Target, a bacterial glutaredoxin: MADTVLALLDGVDEMLVAKGKNIQRYDLGRERPDDDELRGLMLGRSGKLRAPTIRQGNRLLVGYNQDLVAELL

Starting design, an 85-residue minibinder: SNLKALGIVPFFEAVPAVPPLVTLQLRRKGSKEPLEEFVIAVDNEKDAKMAVKEAKKLAKNAKNIKAIAMIMLELNKKYGGPDED

Predicted complex (target, then binder):
């Protein structure tokens, strides 16, 4: 899982990560975290992909948050 | 937004990987280009196939994006690992 999860970032220039009710935003084109930090953001404590992970165009949304879902359709 | 009224339909796939992935793509009717793709990791390929079957049944009544997200969360609880808050 840890080695393959980064493939979800192919073509992604922005990653939005749910932290409770807050959203952390990462501009991967300017200040891309290193691979270990990206894995820490995308994986849960069990080492599995956080659910849901949502790809929309050039954005990846990690984890569930009402505000993240509101940015979809 | 009501997905059916917008002409948006779900497509499901069990993707072989380690661990396997279950994907749900929302597409406009008649298009293969995904608008959104929801992804969860599940325990094994048998569970991935079961999760896709269950997702198809649950999605028949899903009216909006929040309902789709909640379906994927439910399937993750049943077939995958815990989500981190």
């Amino acid at each position: 899982m840890a080695d393959t999860v980064l493939a979800l970032l192919d073509g992604v220039d922005e990653m939005l990560v749910a932290k409770g009710k807050n959203i952390q935003r990462y501009d991967l084109g300017r200040e891309r975290p290193d691979d270990d930090e990206l894995r820490g953001l995308m994986l849960g404590r069990s080492g599995k992909l956080r659910a849901p992970t949502i790809r929309q165009g050039n954005r990846l949304l990690v984890g569930y948050n009402q505000d993240l879902v509101a940015e979809l359709l | 937004s009501n997905l059916k009224a917008l002409g948006i339909v779900p497509f499901f796939e069990a993707v072989p990987a380690v661990p396997p992935l279950v994907t749900l793509q929302l597409r406009r009717k008649g298009s293969k280009e995904p608008l959104e793709e929801f992804v969860i990791a599940v325990d094994n390929e048998k569970d991935a196939k079961m999760a896709v079957k269950e997702a198809k049944k649950l999605a028949k009544n899903a009216k909006n994006i929040k309902a789709i997200a909640m379906i994927m969360l439910e399937l993750n609880k049943k077939y995958g690992g815990p989500d981190e808050d």

In the starting complex, the binder's third strand paired with a target strand, Glu37 and Val39 making backbone hydrogen bonds to the target's Arg55 and Thr53. Alongside it, the binder's second helix covered a largely hydrophobic target patch of Ala51, Pro52, Tyr64, Val69, Leu72 and Leu73. Acidic binder residues met a target loop carrying Arg45 and Lys48. All structures and outcomes described here are computed predictions, and none has been tested experimentally.

Leu3→Val and Asp43→Leu, if made together, were predicted to leave binding far weaker than in the starting design. Leu3 had only grazed the target, but Asp43, in a binder loop, had formed a salt bridge with target Lys48 that leucine could not replace. The binder shifted and lost packing against the target's Leu49, Tyr64 and Leu72. The missing charge was the likelier cause, although neither substitution was tried alone.

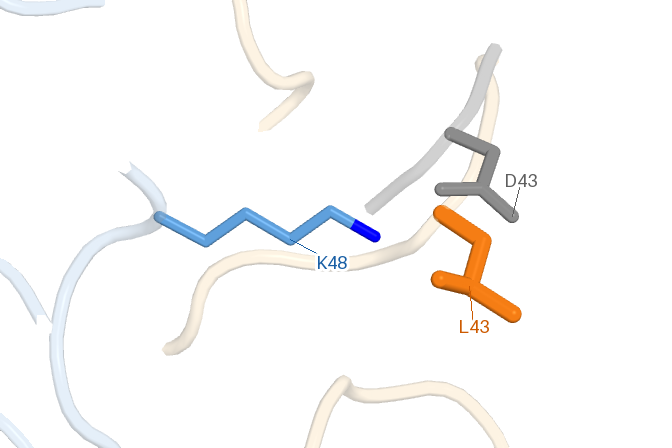
Asp43→Leu beside target Lys48, with the old side chain gray, the new one orange and target residues blue, as in all close-ups. Here and below, any dashes link polar atoms that lie close in one sampled model; a bond that most other predictions lack is treated as absent in the text.

The Val39→Ala variant was expected to bind much more weakly than the current lead, still the starting design. Valine had packed against target Leu49 while its backbone paired with target Thr53. With alanine, the binder could not be placed reliably, which suggested that this strand position needed more nonpolar bulk than a methyl group.

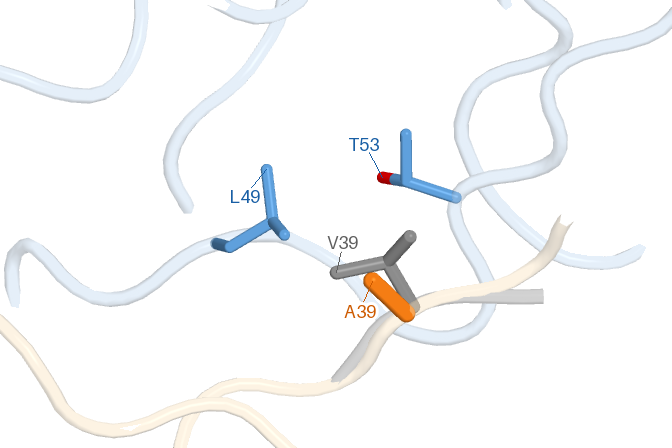
Val39→Ala laid onto the earlier design's pose, with target Leu49 and Thr53.

The model indicated that Glu37→Ser with Leu73→Ile greatly weakened the interface. Serine kept the backbone hydrogen bond to target Arg55 but gave up the salt bridge. On the binder's second helix, isoleucine still met the target's Pro52 and Tyr64 but no longer its Ala51, perhaps because it branches closer to the backbone than leucine. Either loss could have contributed.

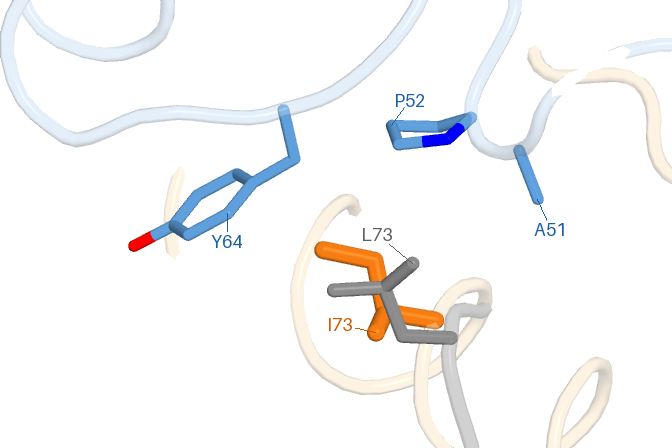
Binder Leu73→Ile with target Ala51, Pro52 and Tyr64.

Computed against the current lead, Ile65→Val with Gly80→Trp was negative for binding. Ile65 had reached from the second helix to the target's Val69, Leu72 and Leu73, of which valine kept only the last. Where the loop glycine had hardly made contact, tryptophan packed against the target's Met1, Lys48, Leu49 and Ala51 and hydrogen-bonded to the Leu49 backbone. However, the binder moved, and its Glu37 switched backbone partners from target Arg55 to Gly57. The added contacts apparently did not make up for the disturbed strand pairing.

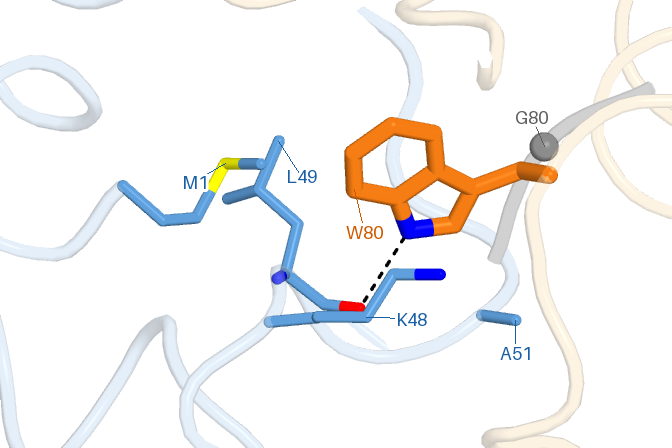
Gly80→Trp with target Met1, Lys48, Leu49 and Ala51, the old binder laid onto the new pose.

Against the target, the form carrying Ile40→Tyr and Ile65→Tyr performed far worse than the current lead in the prediction. Strand position 40 lost its faint contact with target Ala51, and Tyr65 merely brushed the target's Gln56, Leu72 and Leu73. The binder shifted, gaining contacts through Asn76 and Asp83 but losing others through Glu36, Met70 and its own Leu73. A large, polar-tipped ring may have fitted poorly where Ile65 had lain against the target's helix.

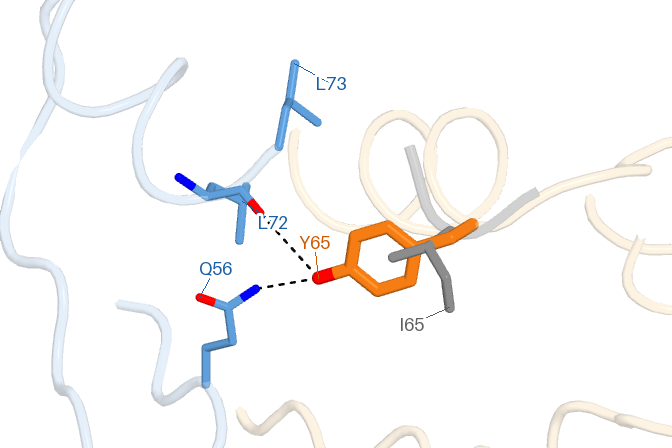
Ile65→Tyr with target Gln56, Leu72 and Leu73, the old binder laid onto the new pose.

With Asn76→Arg, the binder was expected to bind much more tightly, and this variant became the current lead. Both side chains packed against target Ala51 from the second helix, and the only new contact was a hydrogen bond from binder Glu36 to the backbone of target Leu73. The gain belonged to this single substitution, but the contacts did not explain its size.

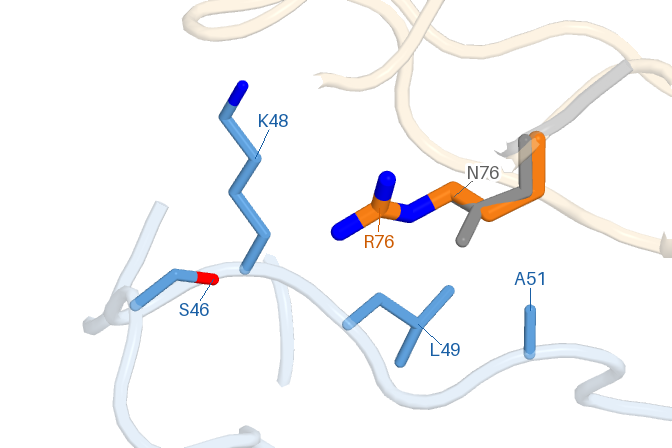
Asn76→Arg with target Ser46, Lys48, Leu49 and Ala51.

If Gly81→His was added, the binder was predicted to bind worse than the current lead. Either residue at this loop position only skimmed target Lys48, and binder Arg76 even gained a hydrogen bond to the backbone of target Leu49. The contacts offered no reason for the decline. Possibly the loop relied on backbone angles that glycine adopts more easily.

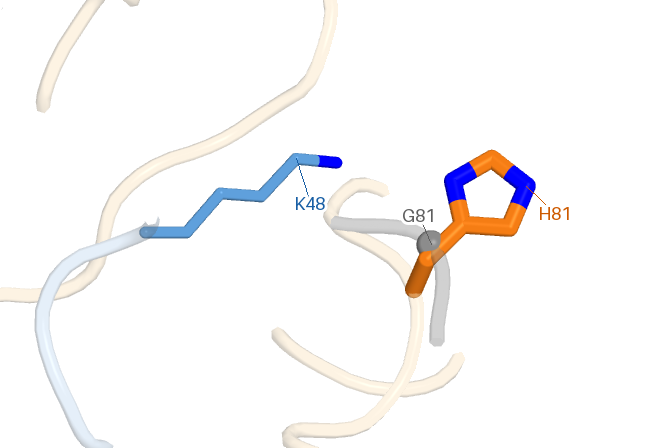
Gly81→His beside target Lys48.

The variant with Pro19→Lys and Arg76→Glu was expected to show weaker binding than the current lead. Pro19, in a binder loop, had packed against the target's Met1 and Lys48. Lysine made only glancing contacts, and neighboring Val18 lost its backbone hydrogen bond to target Met1. Glu76 kept the packing on target Ala51 and formed a salt bridge with target Lys48, while binder Glu36 lost its recently acquired hydrogen bond. A new salt bridge thus did not guarantee a better variant.

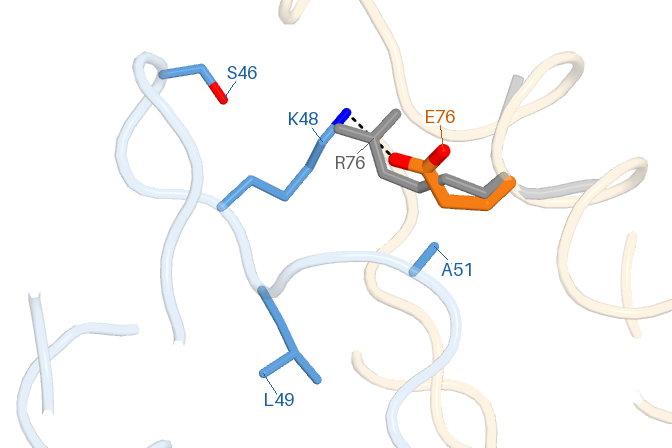
Arg76→Glu with target Ser46, Lys48, Leu49 and Ala51.

According to the model, Gly81→Tyr with Asp85→Glu severely weakened the interface. In the current lead, Gly81 had lain near target Lys48, and the terminal Asp85 had formed a salt bridge with target Arg50. The variant gave no trustworthy arrangement from which to read new contacts. Given the histidine result, replacing the glycine seemed more suspect than lengthening the acid.

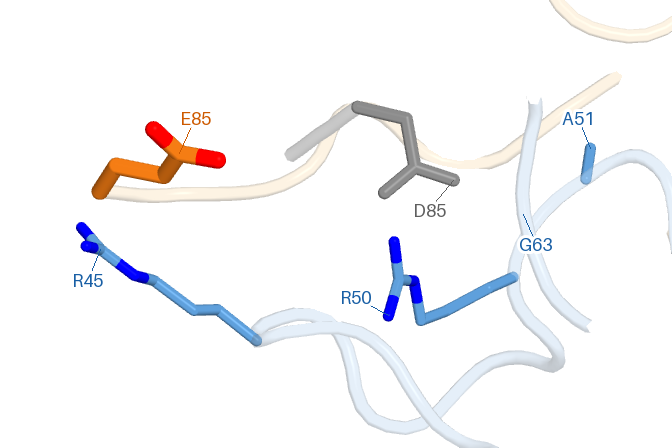
Asp85→Glu laid onto the earlier design's pose, with target Arg45, Arg50, Ala51 and Gly63.

The computed outcome of Lys66→Phe with Glu84→Asp was positive for binding, and both were carried forward. On the second helix, lysine had packed only against target Val69, whereas phenylalanine covered the target's Gln66, Val69 and Ala70, a broad nonpolar face suiting that helical surface. In the binder's tail, the shorter aspartate traded a salt bridge with target Arg45 for packing on the target's Gly44 and hydrogen bonds to its Arg45 and Ser46 backbones and Ser46 side chain. Binder Ala41, Ile65 and Ala69 also gained packing. The credit could not be divided between the two substitutions.

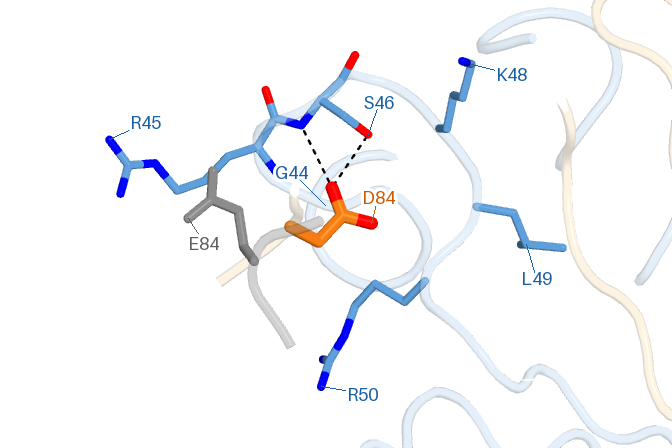
Glu84→Asp with target Gly44, Arg45, Ser46, Lys48, Leu49 and Arg50.

The form with Phe12→Val and Val39→Met was predicted to perform better against the target than the current lead, and replaced it. Position 12, on the first strand, had no lasting target contact before or after. Met39 kept the backbone bond to target Thr53 and packed against that residue instead of target Leu49. A longer, flexible side chain may have suited the strand junction, in keeping with alanine's poor showing, although an indirect effect of Val12 remained possible. Binder Arg76 now sat close to the like-charged target Lys48.

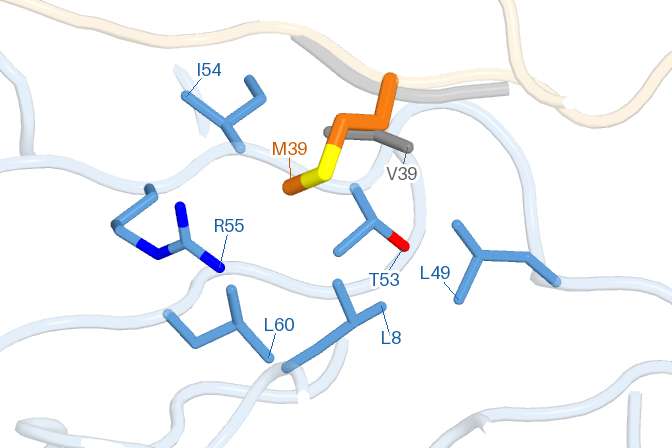
Val39→Met with target Leu8, Leu49, Thr53, Ile54, Arg55 and Leu60.

With Ile65→Val and Asp85→Glu, the binder was expected to bind about as tightly, and neither was kept. This time valine retained the packing against the target's Val69, Leu72 and Leu73. Glu85 reached target Arg50 for a salt bridge, while binder Asp84 lost its hydrogen bond to the backbone of target Arg45. This tolerance pointed toward Trp80 and Tyr81 as the trouble in the earlier pairings, though the lead had changed since then.

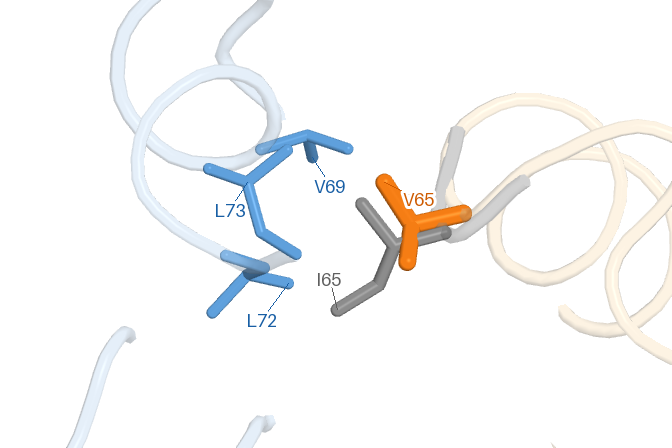
Ile65→Val with target Val69, Leu72 and Leu73.

If Pro19→Tyr was made, the binder was predicted to bind about equally well, so the current lead stood. Tyrosine packed against the target's Met1 and Lys48 as proline had, although binder Val18 lost its backbone bond to Met1. Either ring seemed able to supply the packing that lysine had not.

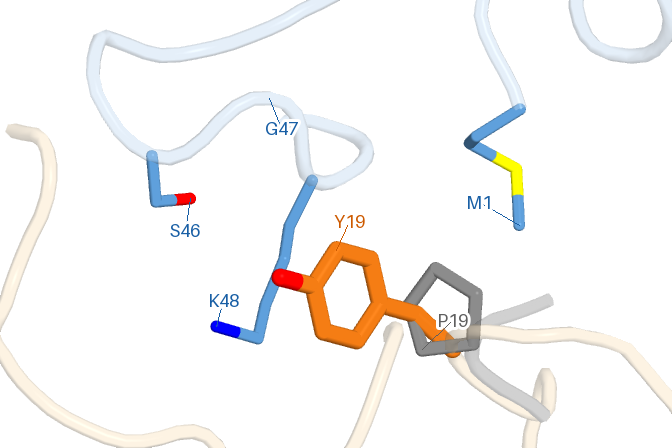
Pro19→Tyr with target Met1, Ser46, Gly47 and Lys48.

The variant combining Glu37→Phe and Ala69→Glu was expected to show far weaker binding than the current lead. Phenylalanine kept the strand pairing and packed against target Arg55 but, like serine earlier, could not form the salt bridge. On the second helix, Ala69 had nestled against the target's Tyr64 and Val69. Glutamate met the target's Pro52 and Tyr64 instead, and binder Phe66 lost contact with target Ala70. Removing a paired charge and pressing a new one onto a hydrophobic patch were both plausible costs.

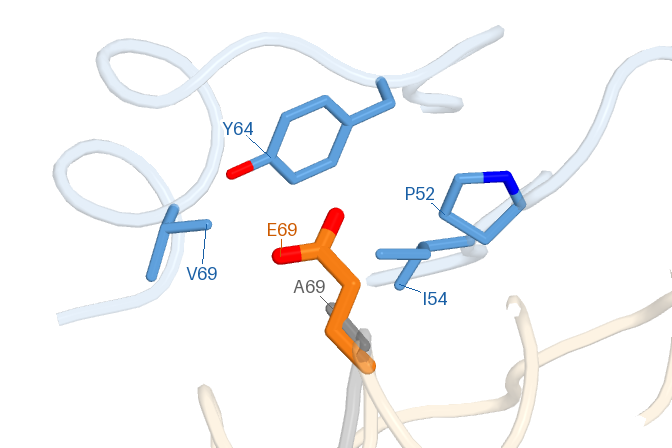
Ala69→Glu with target Pro52, Ile54, Tyr64 and Val69.

In the model, Ile40→Thr with Ala41→Val left the interface about as strong, and the pair was not adopted. Threonine, like isoleucine, only grazed target Ala51, and valine packed against target Lys48 as alanine had, while binder Pro19 lost its contact with that lysine. This end of the third strand appeared to accept modest changes.

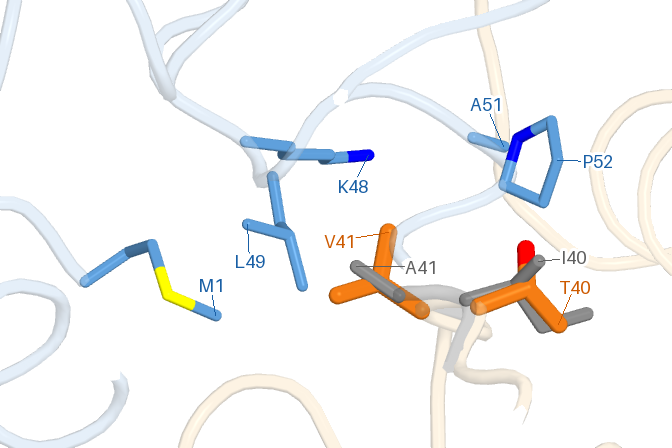
Ala41→Val and Ile40→Thr with target Met1, Lys48, Leu49, Ala51 and Pro52.

Computed against the current lead, Phe66→Leu with Asp85→Ile was flat for binding and was not retained. Phenylalanine had spanned the target's Gln66, Val69, Ala70 and Leu73, but leucine reached only Val69, and binder Glu36 and Ala69 also lost packing. Meanwhile Ile85 packed against target Ala51, and binder Met39 against target Leu8. The gains may have offset the losses.

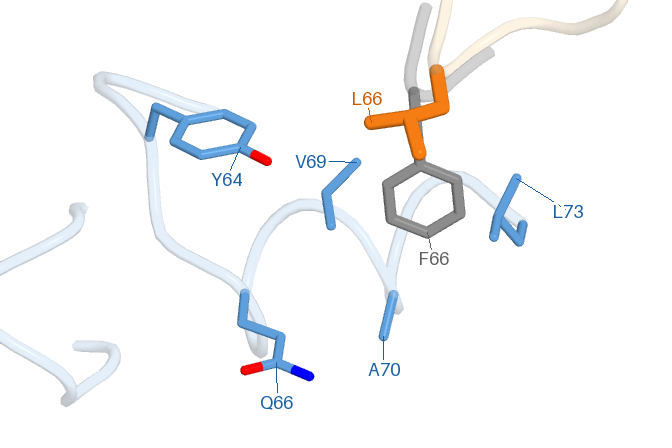
Phe66→Leu with target Tyr64, Gln66, Val69, Ala70 and Leu73.

Against the target, the form with Phe38→Leu and Ile40→Met was predicted to perform worse than the current lead. On the third strand, Leu38 still packed against target Ile54, and Met40 remained at the fringe near target Ala51. The losses lay elsewhere, in packing by binder Glu36, Phe66 and Ala69, though Asp84 gained some on target Ser46. The aromatic ring may have helped seat strand and helix together, but its role was not isolated.

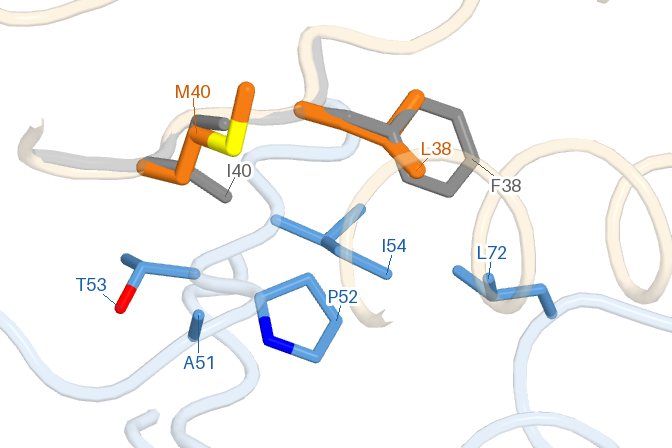
Phe38→Leu and Ile40→Met with target Ala51, Pro52, Thr53, Ile54 and Leu72.

The best design overall carried Phe12→Val, Val39→Met, Lys66→Phe, Asn76→Arg and Glu84→Asp. It was predicted to bind far better than the starting design, with a confidently modelled interface.

Its sequence: SNLKALGIVPFVEAVPAVPPLVTLQLRRKGSKEPLEEFMIAVDNEKDAKMAVKEAKKLAKNAKNIFAIAMIMLELRKKYGGPDDD

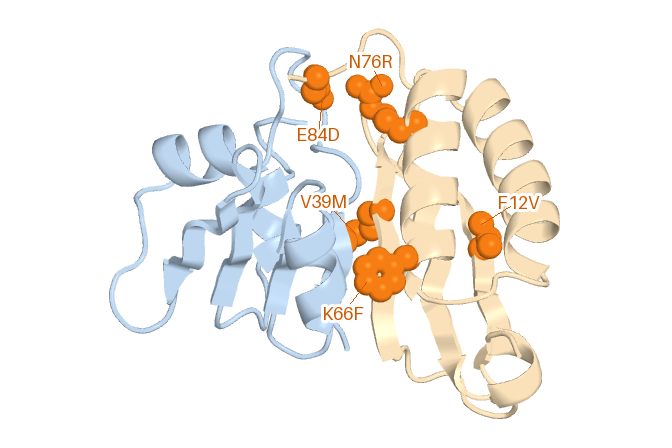
The whole final complex, with the target pale blue, the binder pale orange and side chains that differ from the start as orange spheres.

The predictions favored a binder that paired a strand with the target's Thr53 to Arg55 and laid a helix over the adjoining hydrophobic patch. The preferred strand had glutamate at 37 for target Arg55, phenylalanine at 38 for target Ile54 and a sizeable nonpolar residue such as methionine at 39. The preferred helix had isoleucine or valine at 65, a large hydrophobic residue at 66, alanine at 69, leucine at 73 and arginine at 76, the only gain traced to a single substitution. Around this core, aspartates at binder positions 43 and 84 suited the target's basic loop, while positions 19, 40, 41 and 85 allowed some variety.

The predictions disfavored shrinking binder position 39 to alanine or replacing Gly81 with a bulky residue. On the less certain evidence of paired substitutions, they also went against removing the acids at 37 and 43, putting a charge at 69, and placing large aromatic residues at 65 or 80, which came with a shift of the whole binder.